A binder for this site on the cold-shock protein from the Terrabacteria group faces a mixed chemical problem. Exposed aromatic rings lie among lysines, acidic residues and polar groups, and covering the rings displaces water from neighbours that then need new partners.

Target: MAIGTVKWFNAEKGYGFIAVDGAGDDVFVHYSAIETSGFRSLDEGQKVEFDVSQSPKGQQAEHVKPLS

Starting nanobody: DVQLVESGGGLVQAGGSLRLSCAASGFTVSSSDMYWGRQAPGKGREWVSFIDGGSGDTAYASSVKGRFTISRDNAKNTLYLQMNNLKPEDTALYYCAKLTVLDSGGLFVSWGQGTQVTVSS

Backbone model:
């Protein structure tokens, strides 16, 4: 489990980048990984809690929860 | 068949400018979602700038906004990063990348080997 800040998210494309608190690579986030009751989108500067999945194609965020 | 070749890096004094080029083959730059990233020594990879393949809209990391400009030349199938007012903290290996969103919702990233930018004080 990690905490980060959304650097950028494009709602039409359905993906963006999260800056992970502390050290580490910026992490991709796809809208399908966002856990909300409404439209799956994020705002620049939004704090999020998430898991990082590893794949041969790179790291991306899973179980992304906006923090208020 | 997707290939990305970065060039234009080098040694520059603080306050200076460089333009990086990313020559693409195997796909069309003007219709592809693309970004520039960088990795400073001992640090994680940082997303720097993005361009939307459809609309051409751009986005920038706050650390470079106002100083860097992403652009493309459709005739040359080339992506550019214009870097102005360079600072020592901009020293990094810069790479361009092509994003593909898979049907599964995963992201597939193709990137080049990078071009070194070194900013001296």
């Amino acid at each position: 489990m990690a905490i980060g800040t959304v650097k950028w998210f494009n709602a039409e494309k359905g993906y963006g980048f999260i800056a992970v608190d502390g050290a580490g690579d910026d992490v991709f986030v796809h809208y399908s990984a966002i856990e909300t009751s409404g439209f799956r989108s994020l705002d620049e500067g939004q704090k999020v809690e998430f898991d990082v999945s590893q794949s041969p194609k790179g790291q991306q965020a899973e179980h992304v929860k906006p923090l208020s | 068949d997707v290939q990305l070749v970065e060039s234009g890096g080098g040694l520059v004094q603080a306050g200076g400018s460089l333009r990086l080029s990313c020559a693409a083959s195997g796909f069309t730059v003007s219709s592809s979602d693309m970004y520039w990233g960088r990795q400073a020594p001992g640090k994680g990879r940082e997303w720097v700038s993005f361009i939307d393949g459809g609309s051409g809209d751009t986005a920038y990391a706050s650390s470079v906004k106002g100083r860097f400009t992403i652009s493309r030349d459709n005739a040359k199938n080339t992506l550019y990063l214009q870097m102005n007012n360079l600072k020592p903290e901009d020293t990094a290996l810069y790479y361009c990348a092509k994003l593909t969103v898979l049907d599964s919702g995963g992201l597939f990233v193709s990137w080049g080997q990078g071009t070194q930018v070194t900013v001296s004080s």

The structures are computer models, and the binding effects are predicted from them, not measured. Numbering is sequential along each chain rather than by an antibody scheme.

## Trial 1

Q: How does V109D affect predicted binding?

A: Binding is essentially unaltered. In CDR3, Val109 rests against target Phe28, whereas Asp109 forms a salt bridge with target Lys57. The pose shifts, and the contacts gained and lost may cancel out. The starting design remains the current lead.

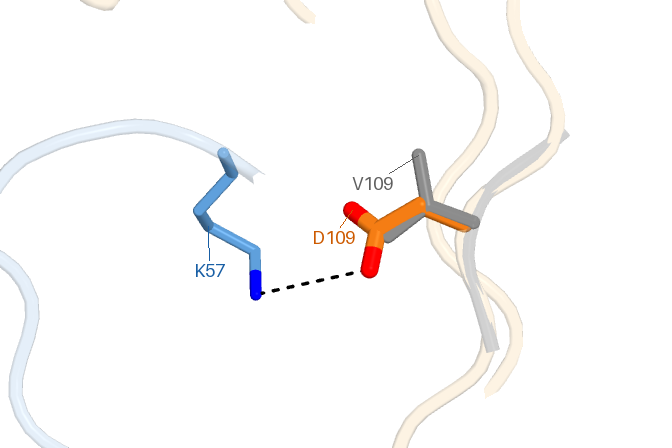
V109D near target Lys57, with the old binder laid onto the new pose (old side chain gray, new orange, target residues blue). In every panel, a dashed line is a polar contact in that particular model; the text counts only contacts that most of the models share.

## Trial 2

Q: Is G106A predicted to be better, worse or a tie?

A: Better, and it becomes the current lead. This CDR3 residue only grazes target Gln60, before and after, while binder Asp33 stops packing against target Tyr15. The contacts do not explain the gain, though alanine may stiffen the loop.

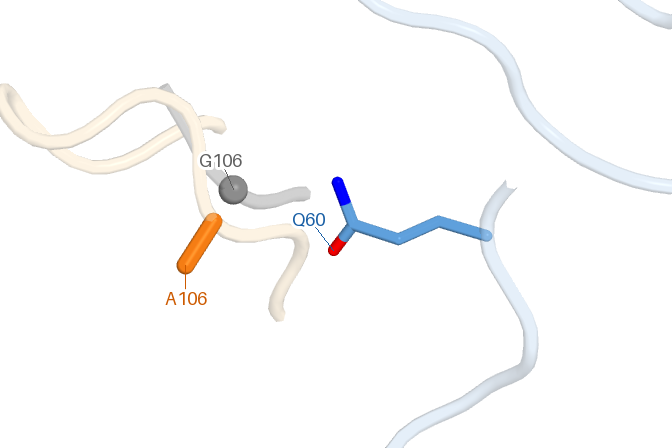
G106A beside target Gln60.

## Trial 3

Q: Does V101Y/G105Q/V109G push predicted affinity up or down?

A: Far down. In the current lead's CDR3, Val101 nestles against target Tyr15, Phe28 and His30, the Gly105 backbone hydrogen-bonds to target Gln60, and Val109 skims target Lys57. The variant cannot be placed reliably, so crowding by the larger side chains is only a possibility.

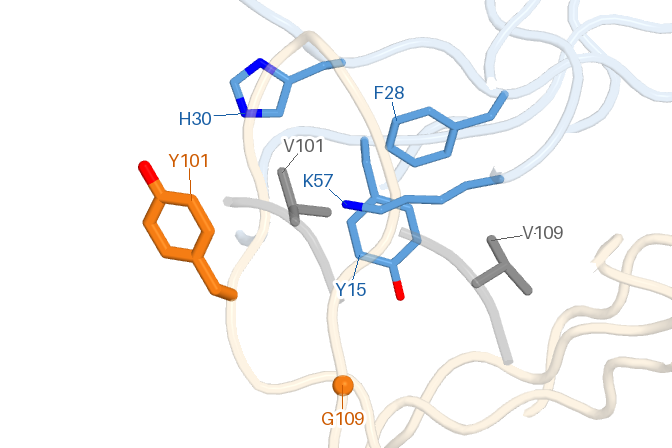
V101Y and V109G with target Tyr15, Phe28, His30 and Lys57.

## Trial 4

Q: Is F50Y/L107R/V109D a poorer predicted binder than the current lead?

A: No, a better one, and all three changes carry forward. In CDR2, Tyr50 keeps phenylalanine's packing against target Trp8 and Tyr15 and adds a hydrogen bond to the latter. In CDR3, Arg107 retains leucine's contacts with target Phe28 and Gln60, while also reaching target Gly58 and hydrogen-bonding to the target's Gln59 backbone. Arginine's long stem and polar tip seem suited to this double job.

Binder position 109 still only skims target Lys57, and binder Asp52 loses its packing against target Lys13. This trial alone cannot apportion the credit.

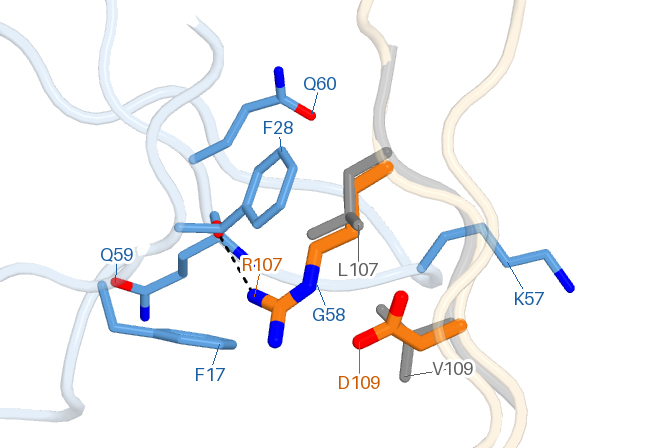
L107R and V109D with target Phe28 and Lys57 through Gln60.

## Trial 5

Q: Does S32A/D52E/F108Y sacrifice predicted binding strength?

A: No, strength improves, making this the current lead. In CDR2, Asp52's salt bridge to target Lys13 gives way to Glu52 packing against that lysine and hydrogen-bonding to target Asn10, despite the like charge of target Glu12 nearby. Tyr108 in CDR3 lies against target Lys57 as phenylalanine did, and position 32 in CDR1 makes no lasting contact either way. Glutamate's reach may help, but its effect is not isolated.

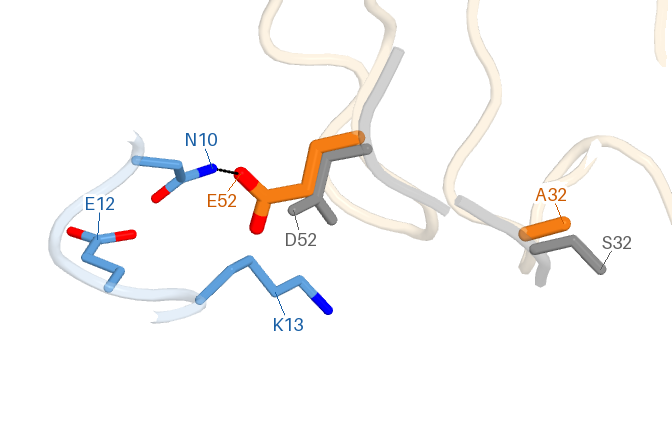
D52E and S32A with target Asn10, Glu12 and Lys13.

## Trial 6

Q: How does G105L/R107Y/D109T affect predicted binding?

A: Binding suffers greatly. Leu105 loses glycine's backbone hydrogen bond to target Gln60. Tyr107 still meets target Phe28 and Gln59, but leaves target Gly58 and swaps its backbone bond to Gln60 for packing. Thr109 and framework Trp111 both lose touch with target Lys57. Together, these losses suggest a loosened CDR3.

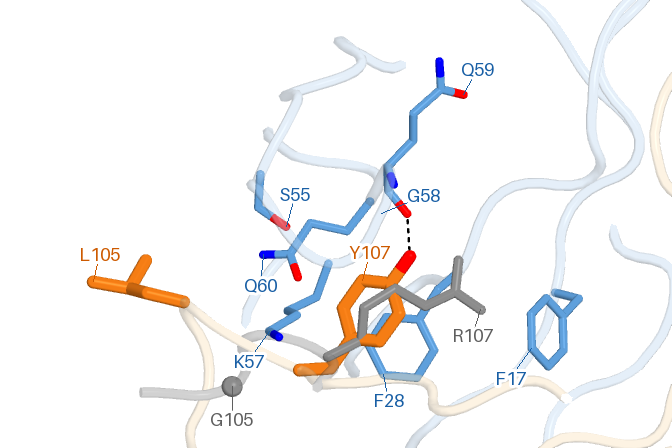
R107Y and G105L with target Phe28 and Lys57 through Gln60.

## Trial 7

Q: Is D33W/A106Q/R107M predicted to be better, worse or a tie?

A: Far worse, with no dependable binding mode. Tryptophan in CDR1 cannot reproduce Asp33's salt bridge to target Lys13, and methionine lacks the donors Arg107 offers the target's Gln59 backbone. Gln106 adds bulk near target Gln60. Any of these could contribute.

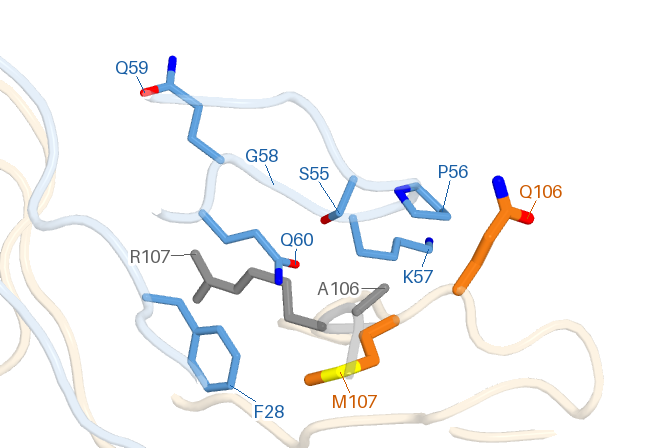
R107M and A106Q laid onto the earlier pose, near target Phe28, Gln59 and Gln60.

## Trial 8

Q: Does Y50E/E52Y/D109S move expected affinity up or down?

A: Sharply down. Glu50 removes the ring that lies against target Trp8 and Tyr15, while Tyr52 puts a ring where glutamate bonds to target Asn10. Ser109 replaces a residue with little contact. No trustworthy pose emerges, but the swap plausibly mismatches CDR2 with the target's aromatic and polar patches.

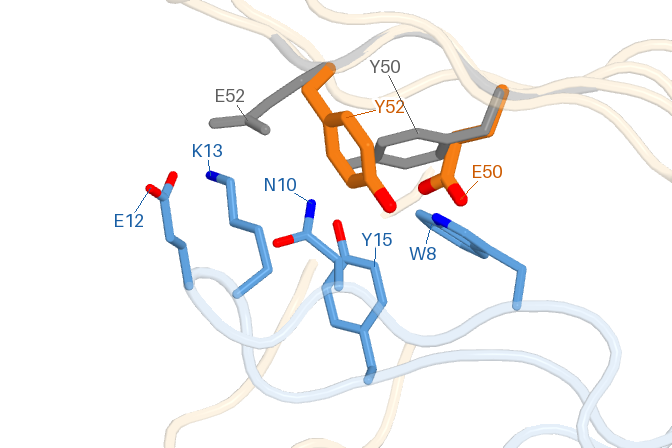
E52Y and Y50E laid onto the earlier pose, near target Trp8, Asn10, Lys13 and Tyr15.

## Trial 9

Q: Is E52N/L99W/R107L a poorer predicted binder than the current lead?

A: Yes, much poorer. Leu99 in CDR3 fits against target Tyr15 and Phe28, where tryptophan may be too large. Asn52 removes a negative charge near target Lys13, and Leu107 cannot make arginine's side-chain hydrogen bond. The variant's placement is uncertain, so these reasons are tentative.

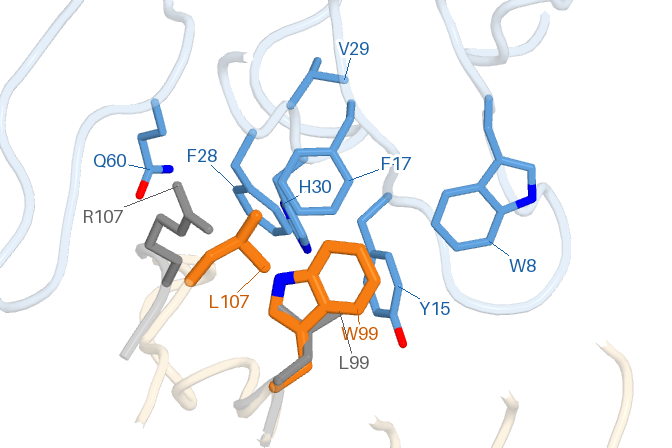
R107L and L99W laid onto the earlier pose, near target Tyr15, Phe17 and Phe28.

## Trial 10

Q: Does D33N/G105K/R107E sacrifice modelled binding strength?

A: Yes, a great deal. Asn33 lacks the charge that pairs with target Lys13, Lys105 adds a long side chain near target Gln60, and the Glu107 side chain cannot donate a hydrogen bond to the target's Gln59 backbone. Without a reliable pose, the cause stays unresolved.

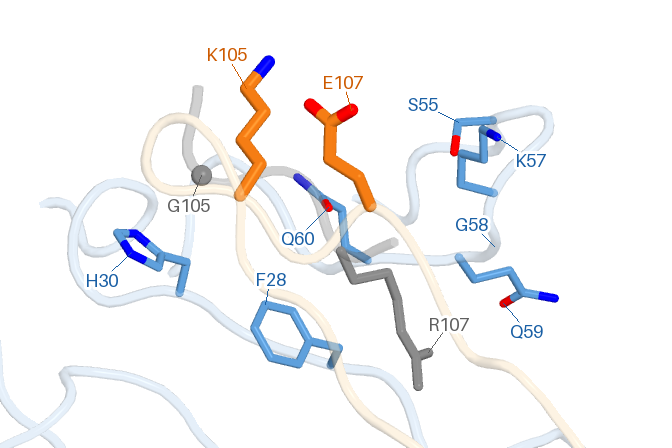
R107E and G105K with target Phe28, His30, Gln59 and Gln60.

## Trial 11

Q: What does L99K/V101Q/A106H do to predicted binding?

A: Binding suffers badly, and no convincing complex forms in the model. Binder Leu99 and Val101 cover target Tyr15 and Phe28 in the current lead, and charged or polar replacements are probably costly to bury there. His106 also enlarges a residue beside target Gln60.

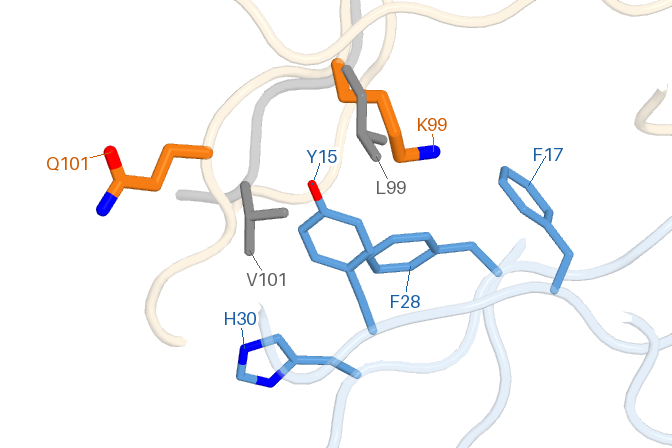
V101Q and L99K laid onto the earlier pose, near target Tyr15, Phe17, Phe28 and His30.

## Trial 12

Q: Is D33S/Y108P/D109E predicted to be better, worse or a tie?

A: Far worse. Ser33 gives up the carboxylate that engages target Lys13 and Tyr15. Pro108 removes the ring against target Lys57 and may distort CDR3, while Glu109 lengthens a marginal residue. The pose is too uncertain to show which matters.

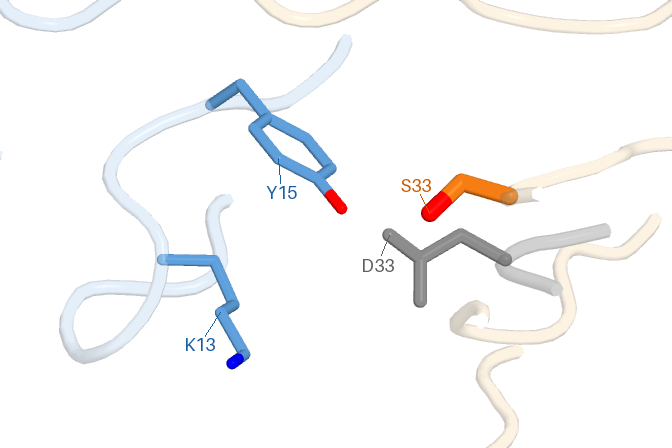
D33S with target Lys13 and Tyr15.

## Trial 13

Q: Does Y50F/L99P/R107Y push predicted affinity up or down?

A: Far down, leaving no credible pose. Phe50 lacks the hydroxyl that bonds to target Tyr15, and Tyr107 replaces a flexible arginine with a rigid ring beside target Phe28. Pro99 may bend CDR3 where leucine covers both target rings.

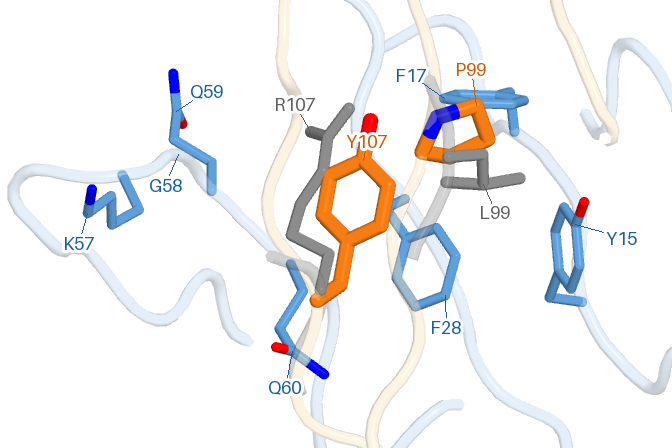
R107Y and L99P with target Tyr15, Phe28, Gln59 and Gln60.

## Trial 14

Q: Is G105H a poorer predicted binder than the current lead?

A: Yes, poorer. The Gly105 backbone hydrogen-bonds to target Gln60, whereas His105 merely brushes it. Leucine loses the same bond in trial 6, suggesting that a large side chain here disturbs the loop's close approach.

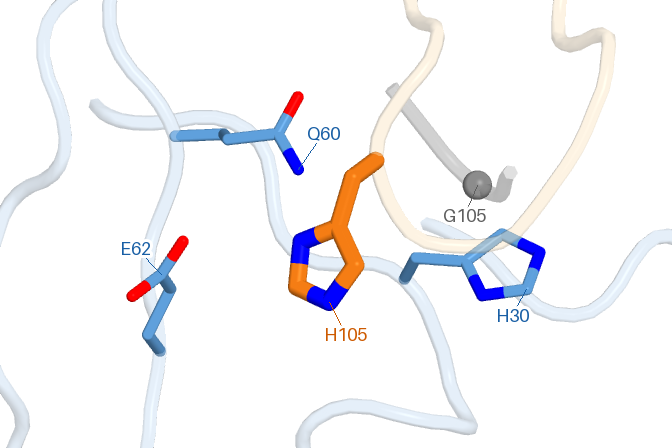
G105H with target His30, Gln60 and Glu62.

## Trial 15

Q: Does Y50F sacrifice predicted binding strength?

A: Yes, strength falls. Phe50 still lies against target Trp8 and Tyr15, but the hydrogen bond to Tyr15 disappears, as does the one from binder Glu52 to target Asn10. Since only a hydroxyl is removed, that group appears to support CDR2's polar contacts.

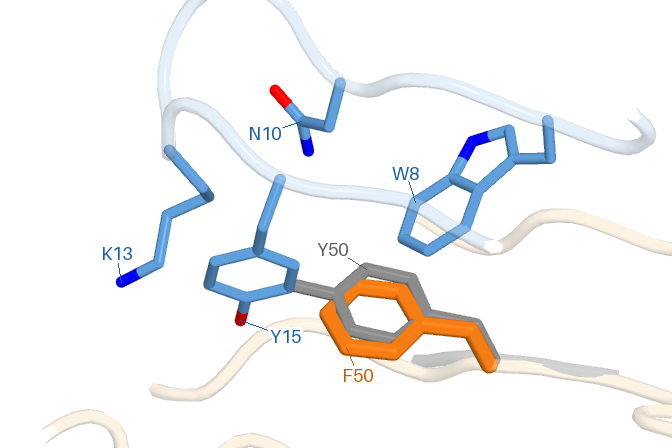
Y50F with target Trp8, Asn10, Lys13 and Tyr15.

## Trial 16

Q: How does R107Y affect predicted binding?

A: Binding suffers. Tyr107 packs against target Phe28 and Gln60 and keeps its backbone bond to the latter, but loses arginine's contact with target Gly58 and hydrogen bond to the target's Gln59 backbone. Tyrosine does make that bond in trial 6, so arginine's advantage may also lie in its shape or charge.

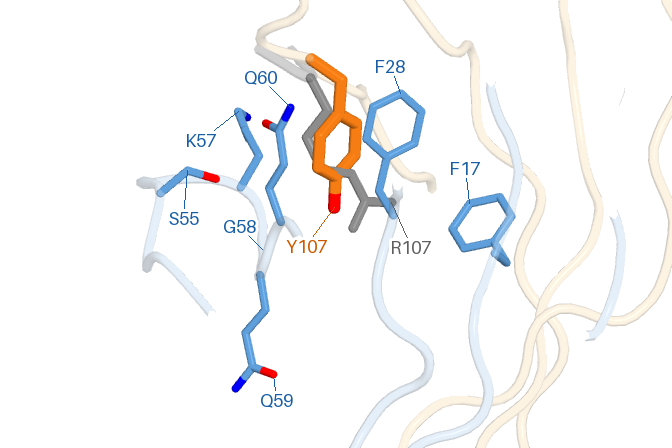
R107Y with target Phe28 and Lys57 through Gln60.

## What this target wants

The best design is that of trial 5, carrying S32A/F50Y/D52E/G106A/L107R/F108Y/V109D. It is predicted to bind far better than the start, with moderate confidence in its modelled interface.

Final nanobody: DVQLVESGGGLVQAGGSLRLSCAASGFTVSSADMYWGRQAPGKGREWVSYIEGGSGDTAYASSVKGRFTISRDNAKNTLYLQMNNLKPEDTALYYCAKLTVLDSGARYDSWGQGTQVTVSS

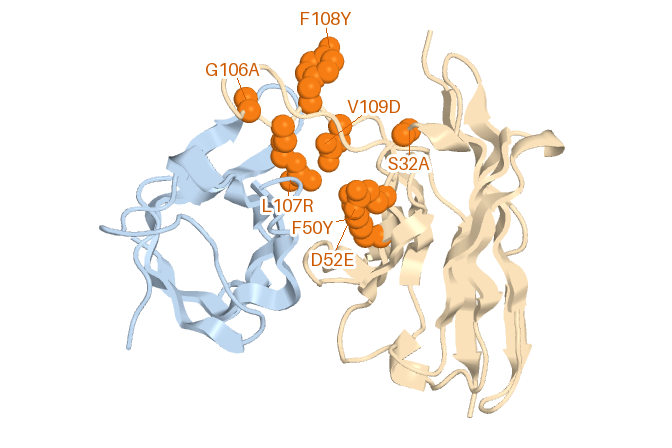
The final complex, with the target pale blue, the binder pale orange and side chains that differ from the start as orange spheres.

The predictions favor hydrophobic cover for the target's rings: binder Tyr35, Trp47 and Tyr50 over the patch of target Trp8, Tyr15 and Phe17, and aliphatic Leu99 and Val101 over target Tyr15 and Phe28. Around this core, binder Asp33, Arg45, Glu46 and Lys65 pair with target Lys13, Asp25, Lys7 and Glu44, respectively, although none of these pairs is tested alone. Binder Glu52 reaches target Asn10, and the rings of binder Tyr108 and Trp111 meet target Lys57.

Single changes give the clearest preferences on the binder: tyrosine over phenylalanine at 50, glycine over histidine at 105, alanine over glycine at 106 and arginine over tyrosine at 107. Combined changes argue, less directly, against removing the acid at 33, putting bulky or polar residues at 99 and 101, or introducing proline at 99 or 108.